A tryptophan, set in a short helix near the start of the chain, is the most distinctive residue of this site, which spans several helices and loops. The target is a helix-turn-helix domain-containing protein from Mycobacteriaceae, or possibly one domain of it, and the binder is a nanobody.

Target sequence: MVTYERVWDALTTTPAEADELHARSQLLHALTSLVHTRGWSVEEAARHLHLTAVRTELLIAGDINAFSLDELRALDDLTRTPGG

Starting nanobody: QVQLVESGGGLVQAGGSLRLSCAASGSVSSSDPMGWYRQAPGKQRELVAAIISPRNILYADSVKGRFTISRDNAKNTVYLQMNSLKPGDTAVYYCNLLQLVGGRWQAYWGQGTQVTVSS

The predicted pose of the binder on its target:
């Protein structure tokens, strides 16, 4: 029986695909956790993250298909910049 | 002990539709990810669609907008509605179920069902 460490390894054909989905899921989880910890409404999160309300709802819902890796990295940078 | 039984494959003209079904039995949970893969002769098996959770559904780019995966949790059955079929969709389609056991994911596979799309 072949087993996998990450669900993404079982779902994808190449290690590169699995690595990208893993990175996206980790960043998405960090961002959704931040929104929850800060107690932000959809409108507050949208303002802080520079997103539309629709895109913010997709982020909060954890929709991995709605954001590219580059977009998630940019959002993560926004949350880690001092003085914000 | 997981068994997967696929059905619904066949011969269809280009532009047509088919619906595949895969019933999972044994020690299964409605939270176990399920999906469809396909393999054409001489090619690697590729992901077609998977339900990881109700809000995390993946599709291969080549089938987005044409194929829809859905699941009946009460029956532990996953469906693949295939519309606007093309000759390039011809392949053996395999059902898959993943279980997290002891911190690692185990994959179970069906025997496959042939889909043939004629021009």
């Amino acid at each position: 029986m072949v087993t996998y460490e990450r669900v993404w390894d079982a779902l994808t054909t190449t290690p590169a695909e699995a690595d990208e989905l893993h990175a996206r899921s980790q960043l998405l989880h960090a961002l959704t956790s931040l929104v929850h910890t800060r107690g932000w409404s959809v409108e507050e999160a949208a303002r802080h993250l520079h997103l539309t309300a629709v895109r913010t709802e997709l982020l909060i819902a954890g929709d991995i298909n709605a954001f590219s890796l580059d977009e998630l990295r940019a959002l993560d940078d926004l949350t880690r910049t001092p003085g914000g | 002990q997981v068994q997967l039984v696929e059905s619904g494959g066949g011969l269809v003209q280009a532009g047509g539709s088919l619906r595949l079904s895969c019933a999972a039995s044994g020690s299964v949970s409605s939270s176990d990810p399920m999906g469809w893969y396909r393999q054409a002769p001489g090619k690697q098996r590729e992901l077609v669609a998977a339900i990881i959770s109700p809000r995390n559904i993946l599709y291969a780019d080549s089938v987005k907008g044409r194929f829809t995966i859905s699941r009946d949790n009460a029956k532990n059955t996953v469906y693949l509605q295939m519309n606007s079929l093309k000759p390039g969709d011809t392949a053996v389609y395999y059902c898959n179920l993943l279980q997290l056991v002891g911190g690692r994911w185990q994959a179970y596979w069906g025997q496959g069902t042939q889909v043939t799309v004629s021009s």

None of these nanobodies has been made or assayed, so all structures and outcomes are computed. Numbering is sequential along each chain. Each variant edits the reference, the best design so far. Initially that is the starting nanobody, which cannot be placed reliably on the target.

Q: What does Asn56Leu in CDR2 do?

A: Predicted affinity increases, and the variant becomes the reference. The nanobody now adopts a defined pose, with Leu56 against target Trp8, Ser25 and Ile64. This largely nonpolar patch probably suits a hydrocarbon side chain better than a polar amide.

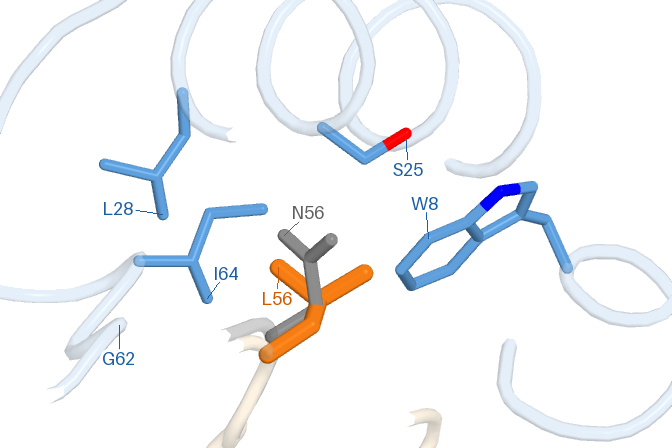
Asn56Leu near target Trp8, Ser25 and Ile64, with the old binder laid onto the new pose (old side chain gray, new orange, target blue). Only one of the repeated predictions is pictured each time, with dashes for its possible hydrogen bonds; some don't hold up in repeat predictions, and the text doesn't count them.

Q: How does Arg55Leu in CDR2 fare with Arg104Tyr in CDR3?

A: The pair is predicted to impair binding and is dropped. In the reference, Arg55 hydrogen-bonds to target His36, while Arg104 hydrogen-bonds to target Thr3 and lies against Tyr4. The variant has no reliable pose, perhaps for want of those polar links, though either edit could be responsible.

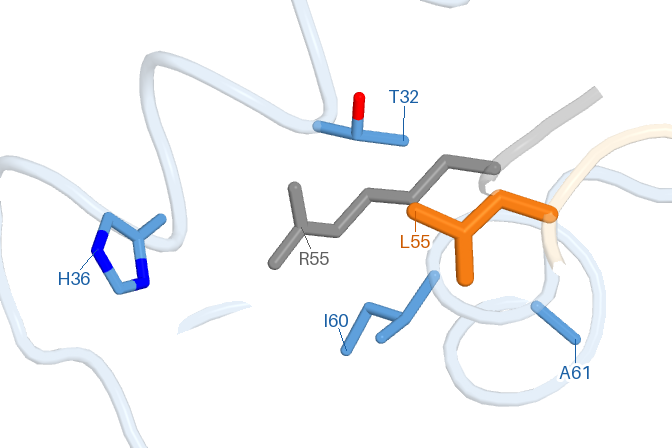
Arg55Leu beside target Thr32, His36, Ile60 and Ala61.

Q: What follows from Ile57Phe and Tyr59Arg, both in CDR2?

A: Predicted affinity increases greatly, and both edits are kept. Phe57 retains the backbone hydrogen bonds to target Gly62 and Ile64 and adds packing along Ala61, Gly62 and Asp63. Where Tyr59 only rests against target Asp63, positively charged Arg59 forms a salt bridge. Both changes plausibly help, but this variant cannot separate them.

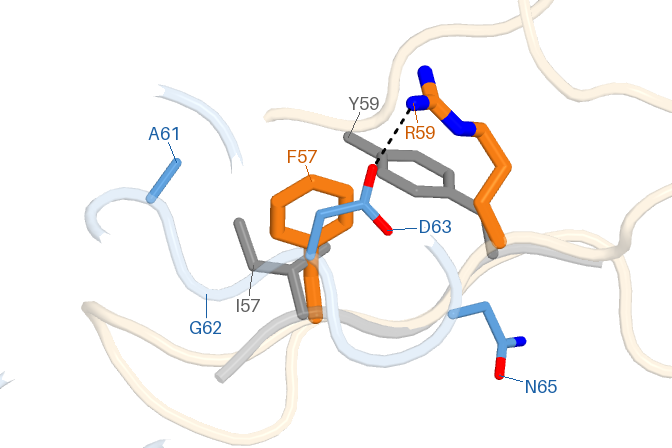
Ile57Phe and Tyr59Arg with target Ala61, Gly62, Asp63 and Asn65.

Q: What about Leu56Phe with Arg104His?

A: The variant comes out far behind in the prediction. Phe56 reaches target His29 but gives up Trp8, and the shorter His104 only grazes the target, losing arginine's hydrogen bonds to Thr3. Either loss could matter, and the reference stands.

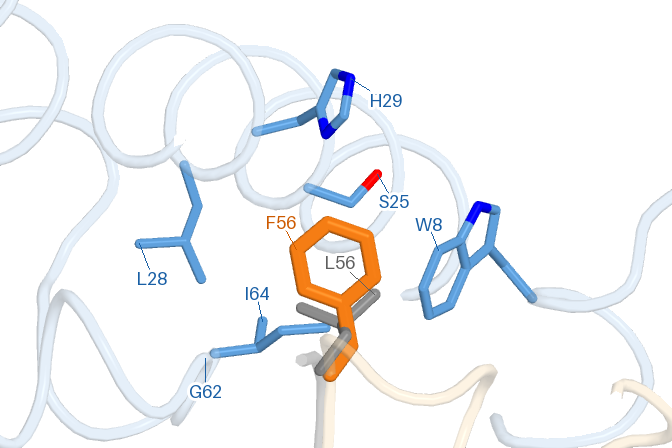
Leu56Phe among target Trp8, Ser25, Leu28, His29 and Ile64.

Q: What do Pro33Val in CDR1 and Leu58Met in CDR2 do together?

A: They are expected to enhance affinity, and both carry forward. Val33 skims target Val7 as proline does, and Met58 meets the same target residues as leucine: Leu11, Leu21 and Ile64. These contacts do not explain the gain.

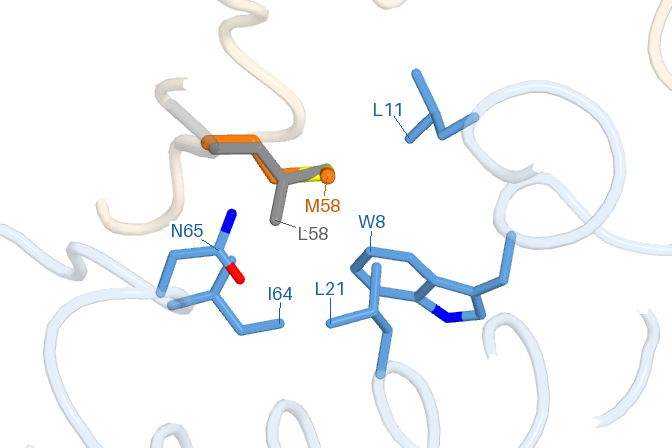
Leu58Met near target Trp8, Leu11, Leu21 and Ile64.

Q: What happens when Arg55Asp reverses a charge in CDR2?

A: Predicted affinity is about unchanged, and the reference keeps arginine. Arg55 here only brushes target Thr32, His36, Ala61 and Gly62, and aspartate is similarly detached. Such loose contact may explain why charge matters little.

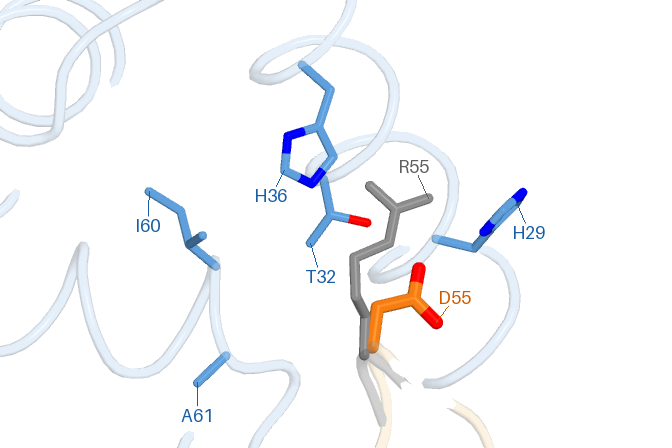
Arg55Asp beside target His29, Thr32, His36 and Ala61.

Q: How do Ile52Thr in CDR2 and Tyr108Leu in CDR3 affect the design?

A: The predicted effect is negative, so neither is kept. Ile52 sits against target Trp8 and Leu11. The smaller, polar threonine trades Leu11 for Ile64, while binder Leu56 shifts off target Trp8. Binder position 108 has no lasting contact either way, making position 52 the likelier cause.

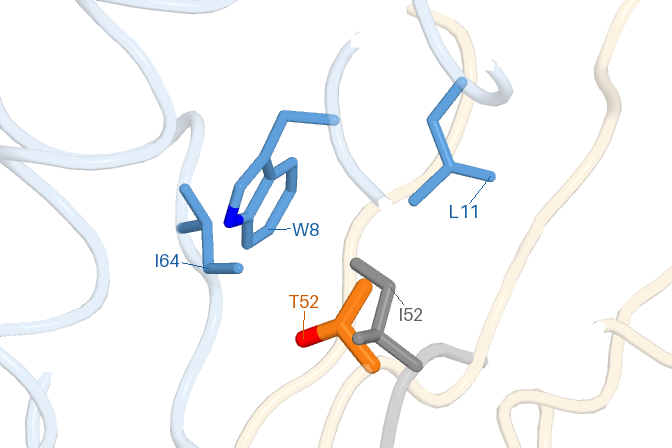
Ile52Thr with target Trp8, Leu11 and Ile64.

Q: What is the effect of Leu98Phe and Gly103Val in CDR3?

A: Predicted affinity decreases, and the reference stays. Phe98 covers target Ala10 and Leu11 just as leucine does, and Val103 hardly reaches target Tyr4 and Glu5. The contacts offer no clear cause, though added bulk or lost glycine flexibility might contribute.

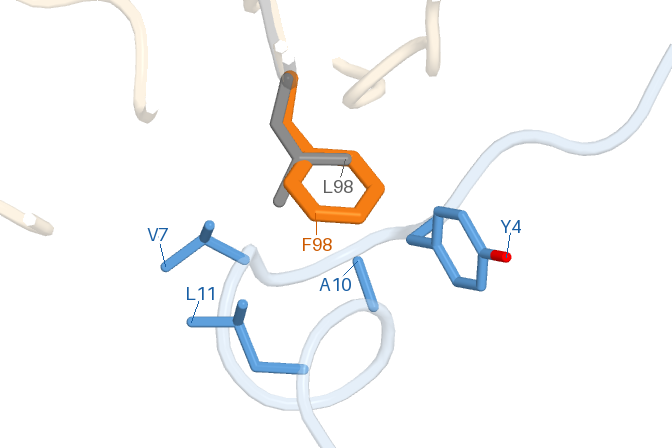
Leu98Phe near target Tyr4, Val7, Ala10 and Leu11.

Q: What comes of combining Val33Ile with Arg59Tyr?

A: The pair is expected to reduce affinity sharply and is discarded. Ile33 makes firmer contact with target Val7, but Tyr59 cannot form the salt bridge to target Asp63, and binder Phe57 loses its packing on that loop. The missing charge is a likely cause, although it is not tested alone.

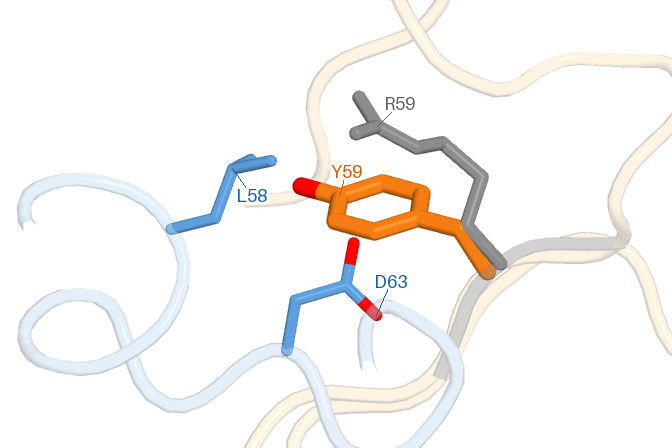
Arg59Tyr beside the target's Leu58 and Asp63.

Q: How does Arg55His fare with Gln106Val in CDR3?

A: The predicted effect is roughly neutral, and neither edit is adopted. His55 stays at the fringe of the interface, and Val106 leans on target Met1 as glutamine does. Both positions appear tolerant in this reference.

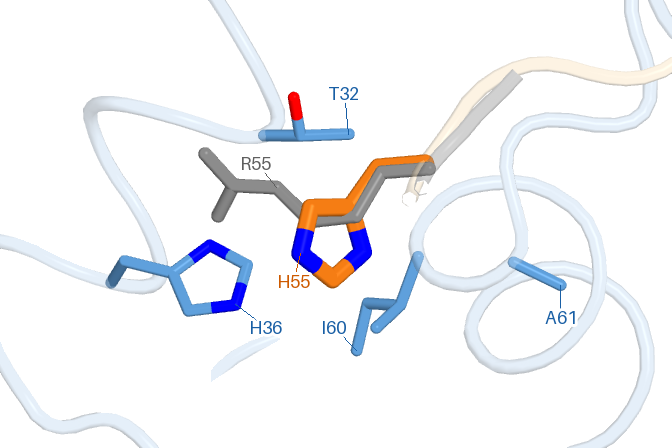
Arg55His near target Thr32, His36, Ile60 and Ala61.

Q: What happens with Leu56Ile and Phe57Ile?

A: The variant comes out about level in the prediction, leaving the reference in place. Ile56 exchanges target Trp8 for Ser25 and Leu28. Ile57 keeps the backbone hydrogen bonds but loses packing against target Ala61 and Gly62, while binder Arg55 gains target Thr32. The gains and losses may cancel.

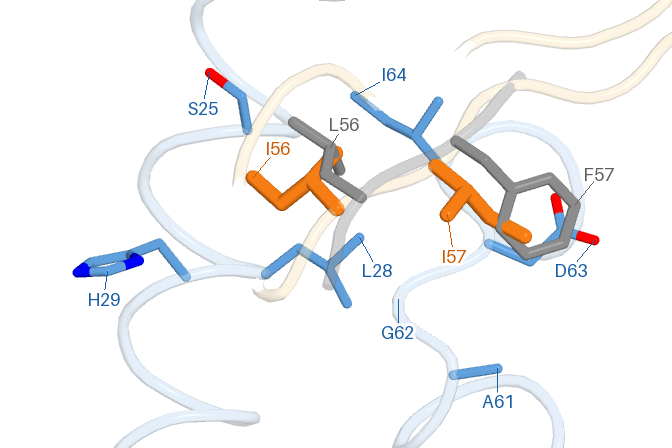
Leu56Ile and Phe57Ile with target Ser25, Leu28 and Ala61 through Ile64.

Q: What does Phe57His do?

A: It is predicted to impair binding, so phenylalanine stays. Histidine adds a hydrogen bond to the backbone of target Ala61 but no longer covers Gly62. The new bond may not repay the cost of pulling a polar ring out of water.

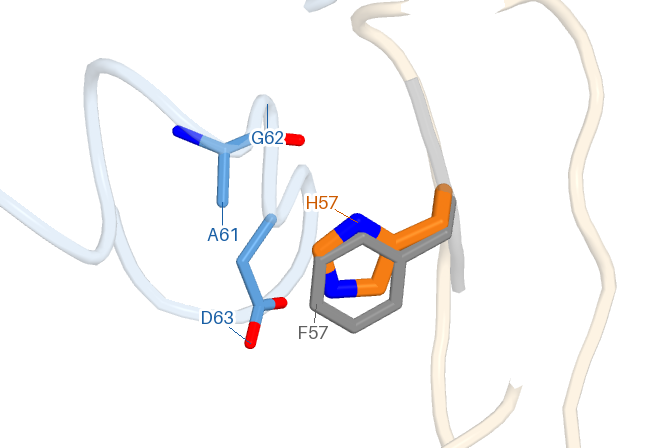
Phe57His against target Ala61, Gly62 and Asp63.

Q: How does Met58Phe fare?

A: It comes out ahead in the prediction and joins the reference. Phe58 keeps target Leu21 and exchanges Leu11 and Ile64 for Trp8 and Asn65. Nearby, binder Ile52 picks up target Ile64, and framework Tyr37 settles against target Leu11 and hydrogen-bonds to its backbone. Aromatic contact with Trp8, together with these adjustments, probably gives a closer fit.

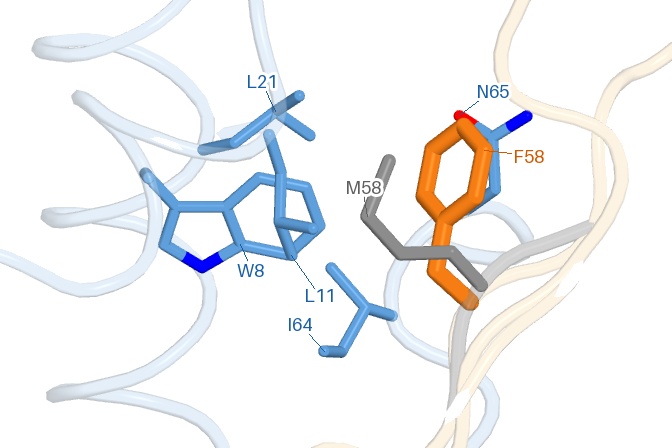
Met58Phe among target Trp8, Leu11, Leu21, Ile64 and Asn65.

Q: What results from Arg55His with Arg104Pro?

A: Predicted affinity decreases, and both arginines stay. In this reference Arg55 hydrogen-bonds to target Ser33 and touches His36, contacts that histidine lacks. Pro104 still meets target Thr3 but loses the hydrogen bonds to it and the contact with Tyr4. The earlier tolerance of His55 points toward proline, though Arg55 now has more to lose.

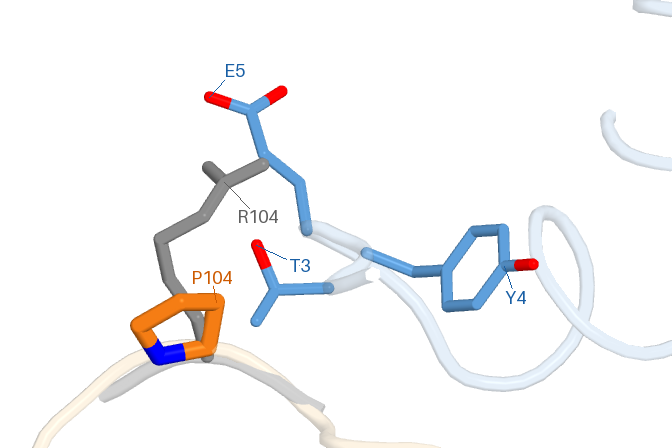
Arg104Pro beside target Thr3, Tyr4 and Glu5.

Q: What is the effect of Ile52Gln?

A: The predicted effect is strongly negative, and isoleucine is retained. Ile52 nestles against target Val7, Trp8 and Ile64, whereas glutamine holds no stable contact. As with threonine, a polar side chain seems poorly suited to this hydrophobic patch.

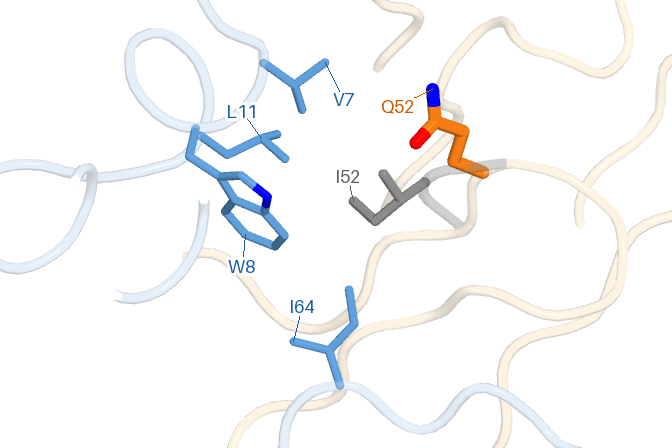
Ile52Gln near target Val7, Trp8, Leu11 and Ile64.

Q: What does Phe57Ile do on its own?

A: It is expected to reduce affinity and is not kept. The backbone hydrogen bonds survive, but packing against target Ala61 and Gly62 goes, and binder Ile52 loses target Ile64. A flat ring probably covers this loop better. In the earlier neutral pairing, Leu56Ile or the different reference may have masked the cost.

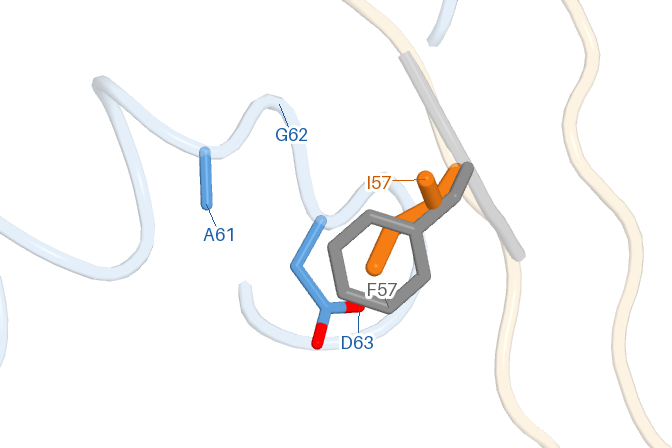
Phe57Ile against target Ala61, Gly62 and Asp63.

The best design overall is the Met58Phe variant, which differs from the start by Pro33Val, Asn56Leu, Ile57Phe, Leu58Phe and Tyr59Arg. It comes out far ahead of the start in the prediction, with a confidently modelled interface.

Final nanobody: QVQLVESGGGLVQAGGSLRLSCAASGSVSSSDVMGWYRQAPGKQRELVAAIISPRLFFRADSVKGRFTISRDNAKNTVYLQMNSLKPGDTAVYYCNLLQLVGGRWQAYWGQGTQVTVSS

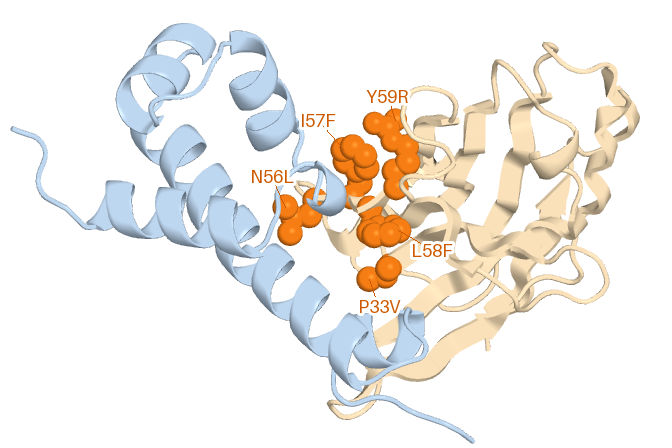
The final complex, with the target pale blue, the binder pale orange and side chains that differ from the start as orange spheres.

For this target, the predictions favor a hydrophobic CDR2 face, with Ile52, Leu56 and Phe58 covering the surface around target Trp8 and Ile64. Along the target loop they favor backbone pairing and a nonpolar ring at binder position 57, plus a positive arginine at 59 opposite target Asp63. In CDR3 they favor keeping aliphatic Leu98 against target Ala10 and Leu11, and hydrogen-bonding Arg104 at target Thr3. The evidence for positions 59, 98 and 104 comes only from paired edits. Binder Trp105, never edited, also pairs its backbone with target Tyr4.

Binder positions 55 and 106 look more permissive, at least before Phe58 is introduced. The changes to avoid are polar side chains at 52, histidine or isoleucine alone at 57 and, less certainly, a bulky ring at 56 or 98 or the loss of arginine at 59 or 104.